How can an antibody grip a surface where charged side chains, small polar groups and greasy patches lie side by side? This site on a cyclase from Myxococcia poses that problem: burying its nonpolar parts risks burying a charge without a partner.

Target sequence: MSTMLLITHEVRDYDAWKPGFDANQAARDAAGFTLAFVGQDSVNPNIVHAGFHVPSATAAHAFLESPGLKEAMAAAGVISELDARIVEIA

Starting antibody Fv, heavy and light chains: VH: EVQLVESGGGLVQPGGSLRLSCATSGFTSDFPILSWVRQAPGKGLVWIGEVIGLGGITNYTPSLKDQFTISRDNAKNTLYLQMNSLRAEDTAVYYCTRLTVKKSSGRLVHEQYWGQGTLVTVSS VL: DIQMTQSPSSLSASVGDRVTITCRASQDVSLYLNWYQQKPGKAPKLLIYYVRNLVSGVPSRFSGSGSGTDFTFTISSLQPEDIATYYCQQHRGLTWTFGQGTKLEIK

Numbering is sequential along each chain. All structures and outcomes here are model predictions, untested by experiment. Each step is compared with the parent, the best design so far, which carries on unless a variant ranks better.

## Step 1

Q: What does heavy-chain I57W with light-chain Y50D do?

A: Predicted binding is reduced. The tryptophan reaches target R12, A16, A76 and G77, a region isoleucine only skims. But the aspartate trades tyrosine's hydrogen bond and packing for a negative charge beside target E10, and that repulsion may outweigh the new surface.

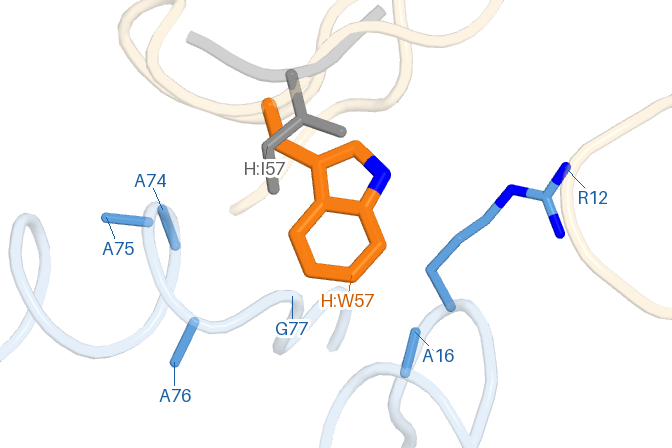
Heavy-chain I57W near target R12, A16 and A74 to G77, with the old side chain gray, the new one orange and target residues blue. Each close-up shows one of several predicted models, with close polar atoms joined by dashes; some don't hold up in repeat predictions, and the text doesn't count them.

## Step 2

Q: How does heavy-chain L108I with light-chain Y32R fare?

A: It ranks worse. Leucine touches target H9, E10, I47 and S80, while isoleucine, branched nearer the backbone, keeps only I47. Arginine gains a salt bridge to target D13 but gives up tyrosine's hold on N46.

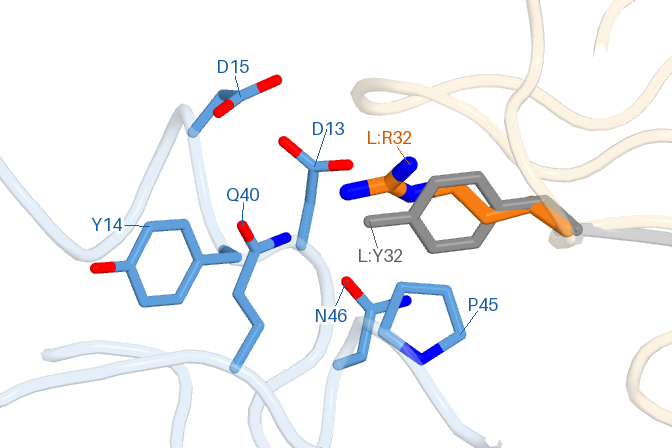
Light-chain Y32R near target D13, P45 and N46.

## Step 3

Q: What about two phenylalanines, heavy-chain L108F and light-chain H91F?

A: Predicted binding is improved, and this becomes the parent. The heavy-chain ring lies against target T8, H9, I47 and S80, gaining T8 and leaving E10. Light-chain 91 only grazes target R12 and N46, before and after. Neither swap can be credited alone.

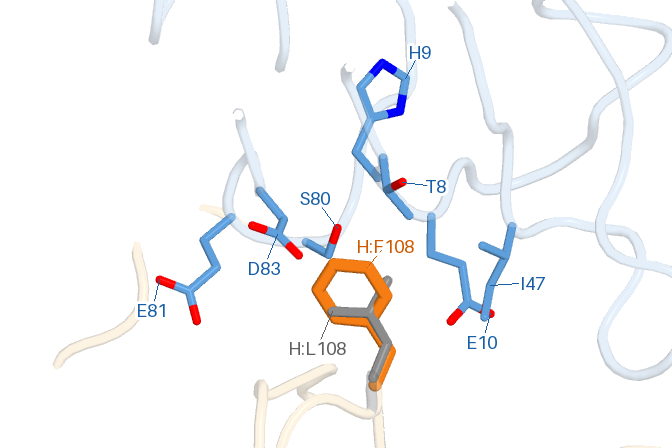
Heavy-chain L108F near target T8, H9, I47 and S80.

## Step 4

Q: What follows from heavy-chain F108E with light-chain Y50A?

A: The variant is expected to be a far weaker binder, and the model cannot place it reliably. A carboxylate plausibly suits the patch around target I47 poorly, with acidic E10 nearby, and alanine removes a second aromatic contact.

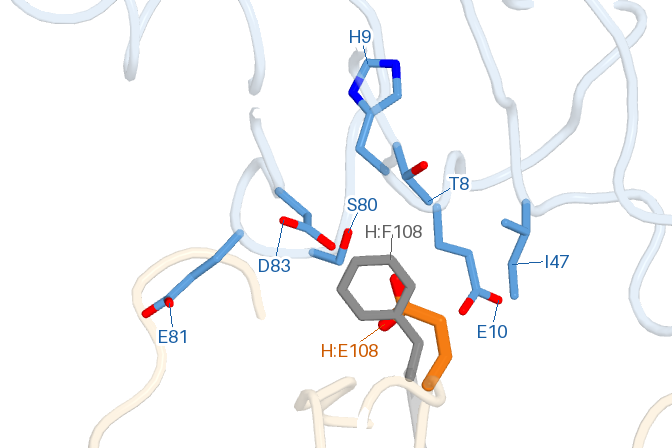
Heavy-chain F108E with target T8, H9, E10 and I47.

## Step 5

Q: And heavy-chain I57V with light-chain Y50L/N53Y?

A: This comes out behind in the prediction. Valine meets target A75, leucine N44 and the new tyrosine V43. However, the hydrogen bonds to target E10 and N44 go, and light-chain L31 loses V43 and P45. The new packing apparently does not compensate.

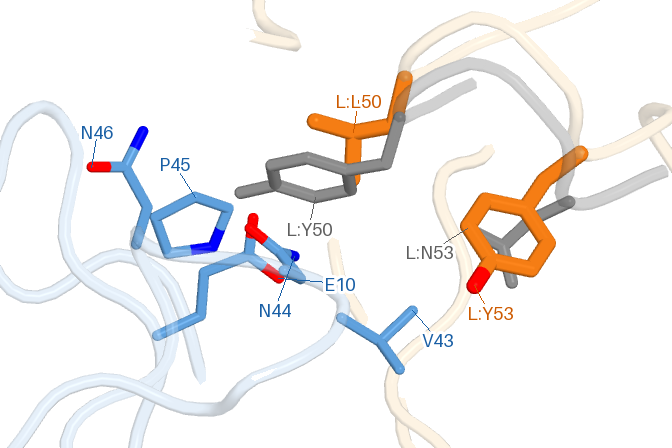
Light-chain Y50L/N53Y beside target E10 and V43 to N46.

## Step 6

Q: What happens with heavy-chain F31Q and light-chain Y50T?

A: Predicted binding is about unchanged, so the parent stays. Glutamine keeps target A74 and I79 but loses K70 and S80, and threonine retains only N44. Neither ring seems indispensable, despite the contacts each makes.

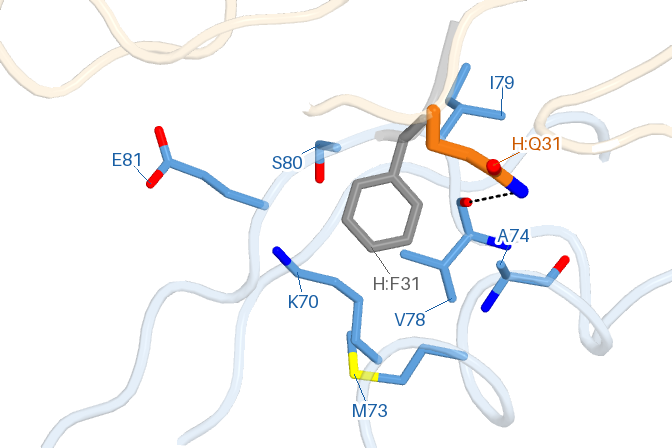
Heavy-chain F31Q near target K70, A74, I79 and S80.

## Step 7

Q: How does heavy-chain F31L with light-chain Y32G compare?

A: It ranks worse. Leucine preserves contact with target K70, A74 and I79, whereas glycine abandons P45 and N46. Since glutamine is tolerated at heavy-chain 31, the missing light-chain side chain is the likelier cost.

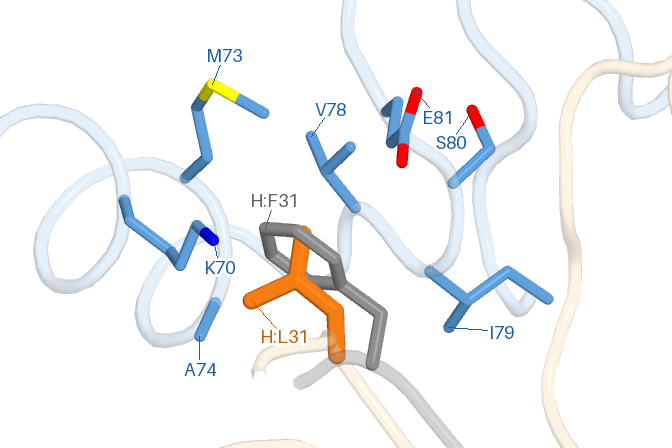
Heavy-chain F31L near target K70, A74 and I79.

## Step 8

Q: What does light-chain Y32R/L94G bring?

A: The pair is predicted to be harmful. Arginine touches target P45 but loses N46, this time without a salt bridge. Glycine gives up leucine's contact with target D13 and the backbone hydrogen bond to R12, although light-chain F91 picks up a similar bond.

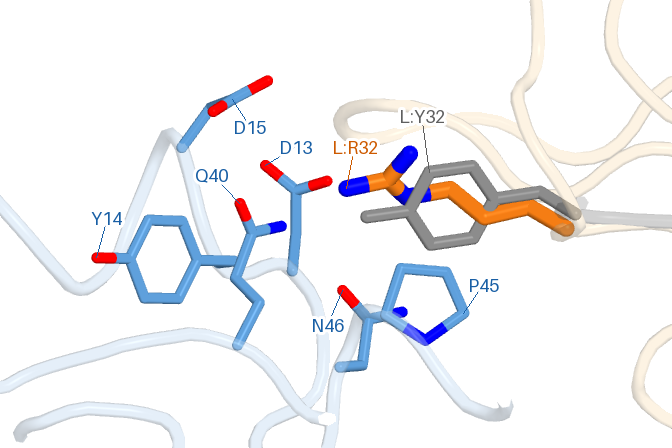
Light-chain Y32R alongside target D13, P45 and N46.

## Step 9

Q: What of heavy-chain F108L/Q112F with light-chain Y32N?

A: Together they are predicted to be harmless, and the parent stays. Leucine exchanges target T8 for E10, and heavy-chain 112 remains off the interface. Asparagine keeps target P45 but not N46, suggesting that tyrosine's hydrogen bond there is dispensable.

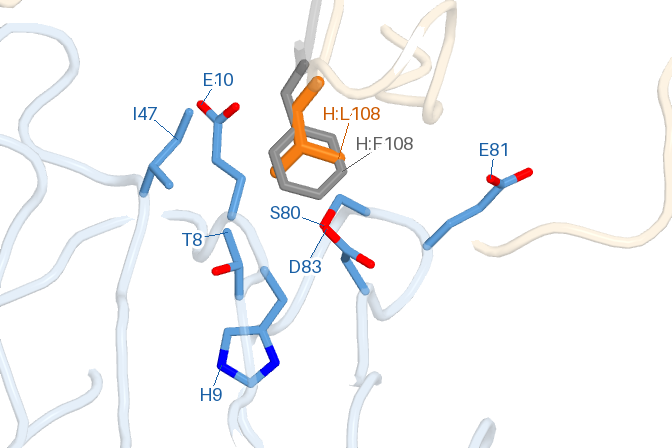
Heavy-chain F108L near target T8, H9, E10 and I47.

## Step 10

Q: What if two charges go, in heavy-chain D30N/R107G?

A: Predicted binding is sharply reduced. Neutral asparagine loses the salt bridge to target K70, and the bridge from heavy-chain K103 to target D83 also disappears. Heavy-chain R107 has no lasting target contact, but glycine there may loosen the CDR-H3 loop that carries K103.

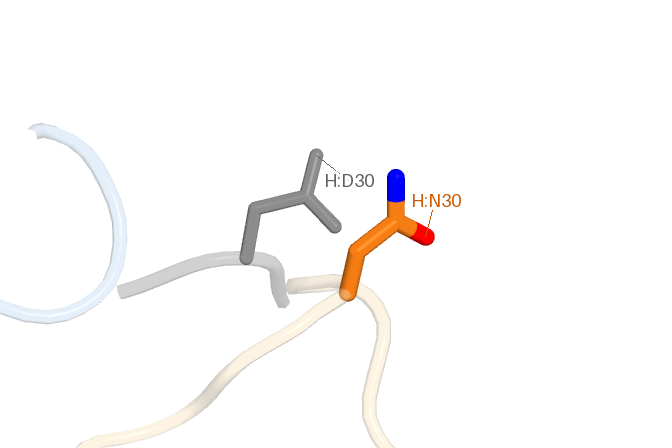
Heavy-chain D30N, with the parent laid onto the new pose and no target residue close enough to draw.

## Step 11

Q: Does heavy-chain I57A/F108L matter?

A: Predicted binding is essentially unchanged, and the parent is kept. Alanine gives up only glancing contacts with target A74, A75 and G77, while leucine still covers H9, I47 and S80. With leucine tolerated again, the gain in step 3 may owe something to light-chain H91F, though its contacts do not show why.

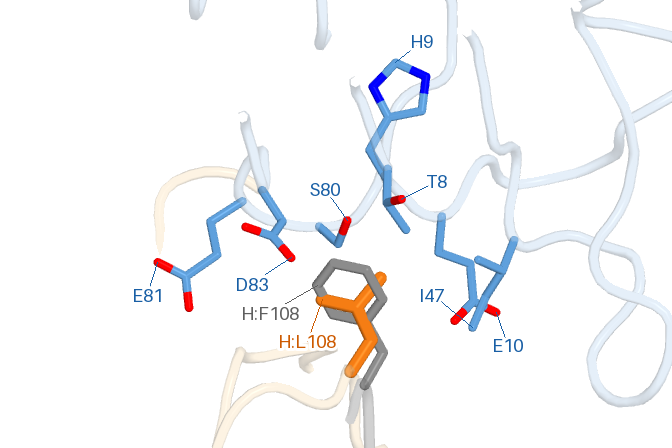
Heavy-chain F108L beside target H9, I47 and S80.

## Step 12

Q: Where does heavy-chain I33T/R107V with light-chain Y50L land?

A: It ranks far worse, with no trustworthy pose from which to read contacts. Threonine puts a hydroxyl where isoleucine meets nonpolar target I79, leucine cannot hydrogen-bond to E10, and heavy-chain R107 is again replaced. Any of these could contribute.

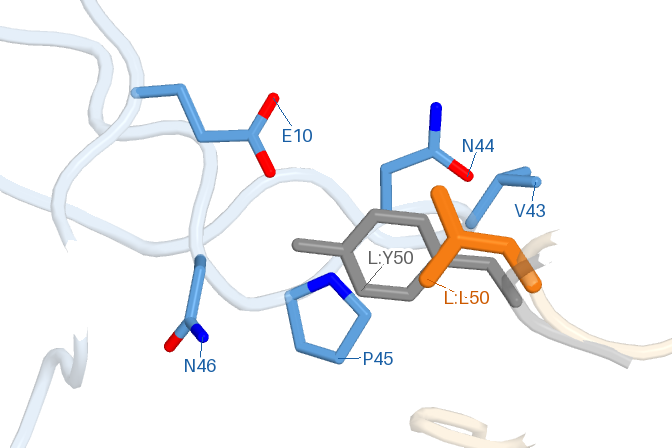
Light-chain Y50L, with the variant laid onto the parent's pose, near target E10, N44 and P45.

## Step 13

Q: What comes of heavy-chain D30M with light-chain Y50N?

A: A weaker binder is expected. Methionine touches target K70 but cannot pair with its charge. Asparagine hydrogen-bonds to target N44, while losing E10 and P45, and light-chain N53 loses its own bond to N44. As a small polar residue is tolerated at light-chain 50 in step 6, the lost salt bridge is the likelier cause.

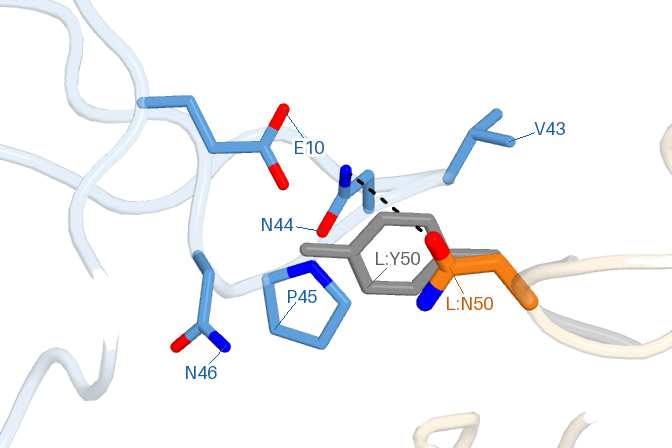
Light-chain Y50N near target E10, N44 and P45.

## Step 14

Q: How about replacing two tyrosines, light-chain Y32F/Y50S?

A: Predicted binding is about the same, leaving the parent in place. Phenylalanine keeps the ring against target P45 and N46 without the hydrogen bond. Serine makes no lasting target contact, so light-chain Y50 appears to contribute less than its contacts suggest.

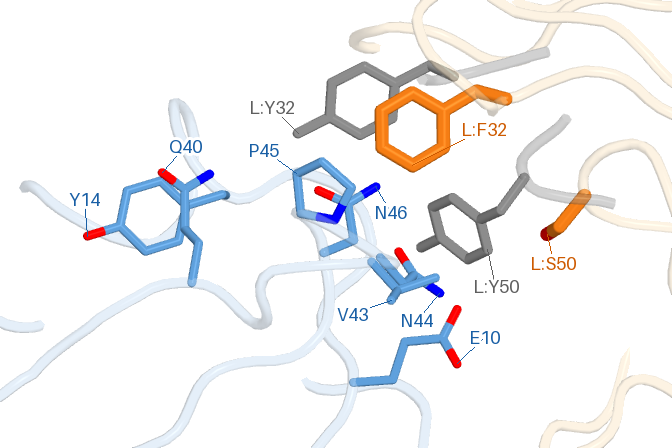
Light-chain Y32F/Y50S near target E10 and N44 to N46.

## Step 15

Q: What does heavy-chain S29Y/I52V do?

A: It comes out ahead in the prediction and becomes the parent. Tyrosine brushes target K70 and E81, which serine does not reach, and the smaller valine still meets R12. Heavy-chain I33 gains target R12 and heavy-chain L54 gains target E71, hinting that the loops settle more closely.

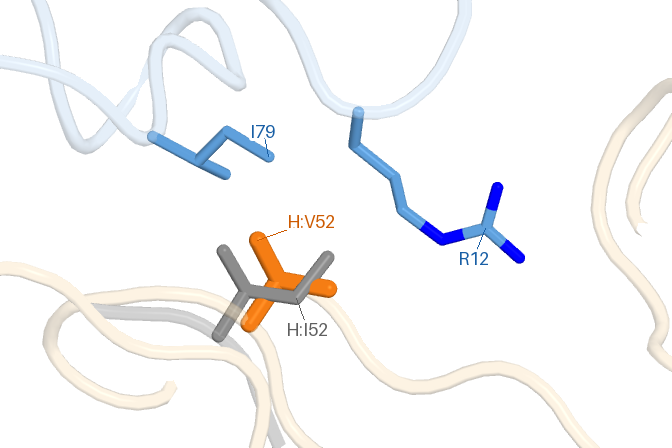
Heavy-chain I52V near target R12 and I79.

## Step 16

Q: And heavy-chain F108L with light-chain G93R?

A: Predicted binding is reduced. Leucine again exchanges target T8 for E10, a swap tolerated earlier, so suspicion falls on arginine. It forms a salt bridge to target D15 and keeps the backbone hydrogen bond to R12, but loses the one to D13. Glycine may simply fit this turn better.

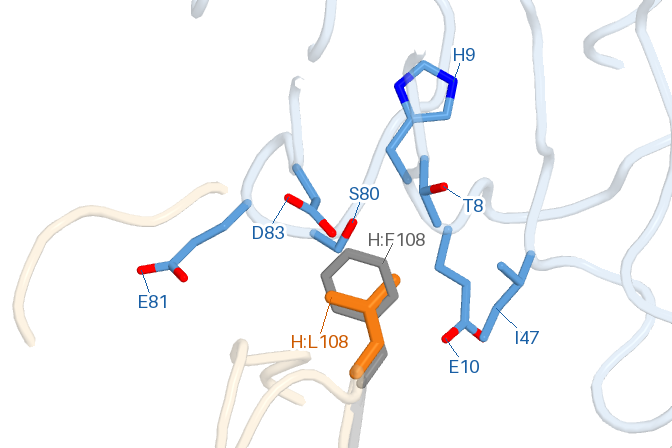
Heavy-chain F108L among target T8, H9, E10 and I47.

## Step 17

Q: What results from heavy-chain I33V/G56S with light-chain N53Q?

A: It ranks better and becomes the parent. Valine keeps target I79 but leaves R12, serine just reaches A75, and glutamine trades a hydrogen bond to N44 for slight contact with V43 and N44. These contacts do not explain the gain.

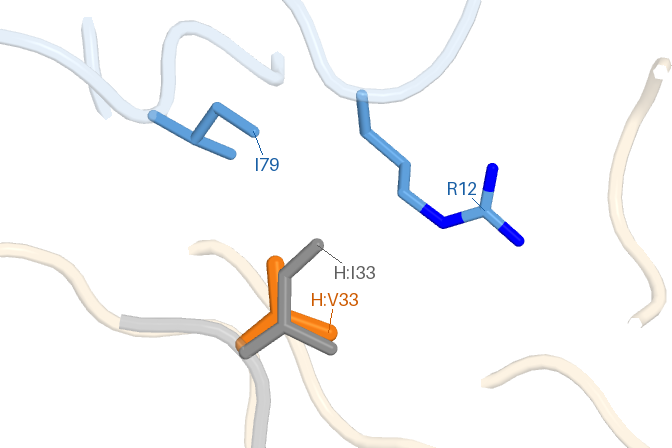
Heavy-chain I33V near target R12 and I79.

## What this target wants

The best design carries heavy-chain S29Y/I33V/I52V/G56S/L108F and light-chain N53Q/H91F. It ranks far better than the start, and its interface is predicted with confidence.

Final sequence: VH: EVQLVESGGGLVQPGGSLRLSCATSGFTYDFPVLSWVRQAPGKGLVWIGEVVGLGSITNYTPSLKDQFTISRDNAKNTLYLQMNSLRAEDTAVYYCTRLTVKKSSGRFVHEQYWGQGTLVTVSS VL: DIQMTQSPSSLSASVGDRVTITCRASQDVSLYLNWYQQKPGKAPKLLIYYVRQLVSGVPSRFSGSGSGTDFTFTISSLQPEDIATYYCQQFRGLTWTFGQGTKLEIK

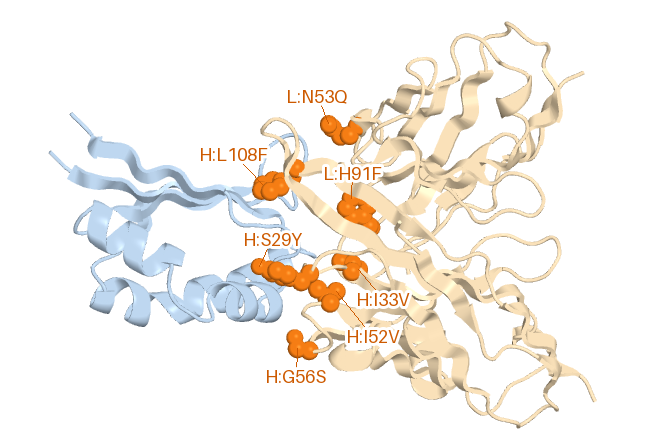
The final complex, with the target pale blue, the binder pale orange and side chains that differ from the start as orange spheres.

The predictions favor nonpolar side chains over the target's greasy patches: phenylalanine or leucine at heavy-chain 108 for I47, and valine or isoleucine at heavy-chain 33 for I79. At light-chain 32 they accept an aromatic ring or asparagine against target P45.

Around these, the best design pairs heavy-chain E50 with target R12, heavy-chain K103 with D83, and heavy-chain H110 with E10, while the backbone of light-chain G93 and L94 holds target R12 and D13. None of the first three is varied, so their importance is inferred. Heavy-chain D30 and R107 look worth keeping, since every variant replacing either ranks worse, although neither is a listed contact in the final model. Heavy-chain 31 and light-chain 50 accept some smaller polar residues.

The predictions disfavor acids near target E10, glycine at light-chain 32 or 94, and arginine at light-chain 32 or 93, even when it finds a salt bridge. Because swaps always come in groups, each of these preferences remains an inference.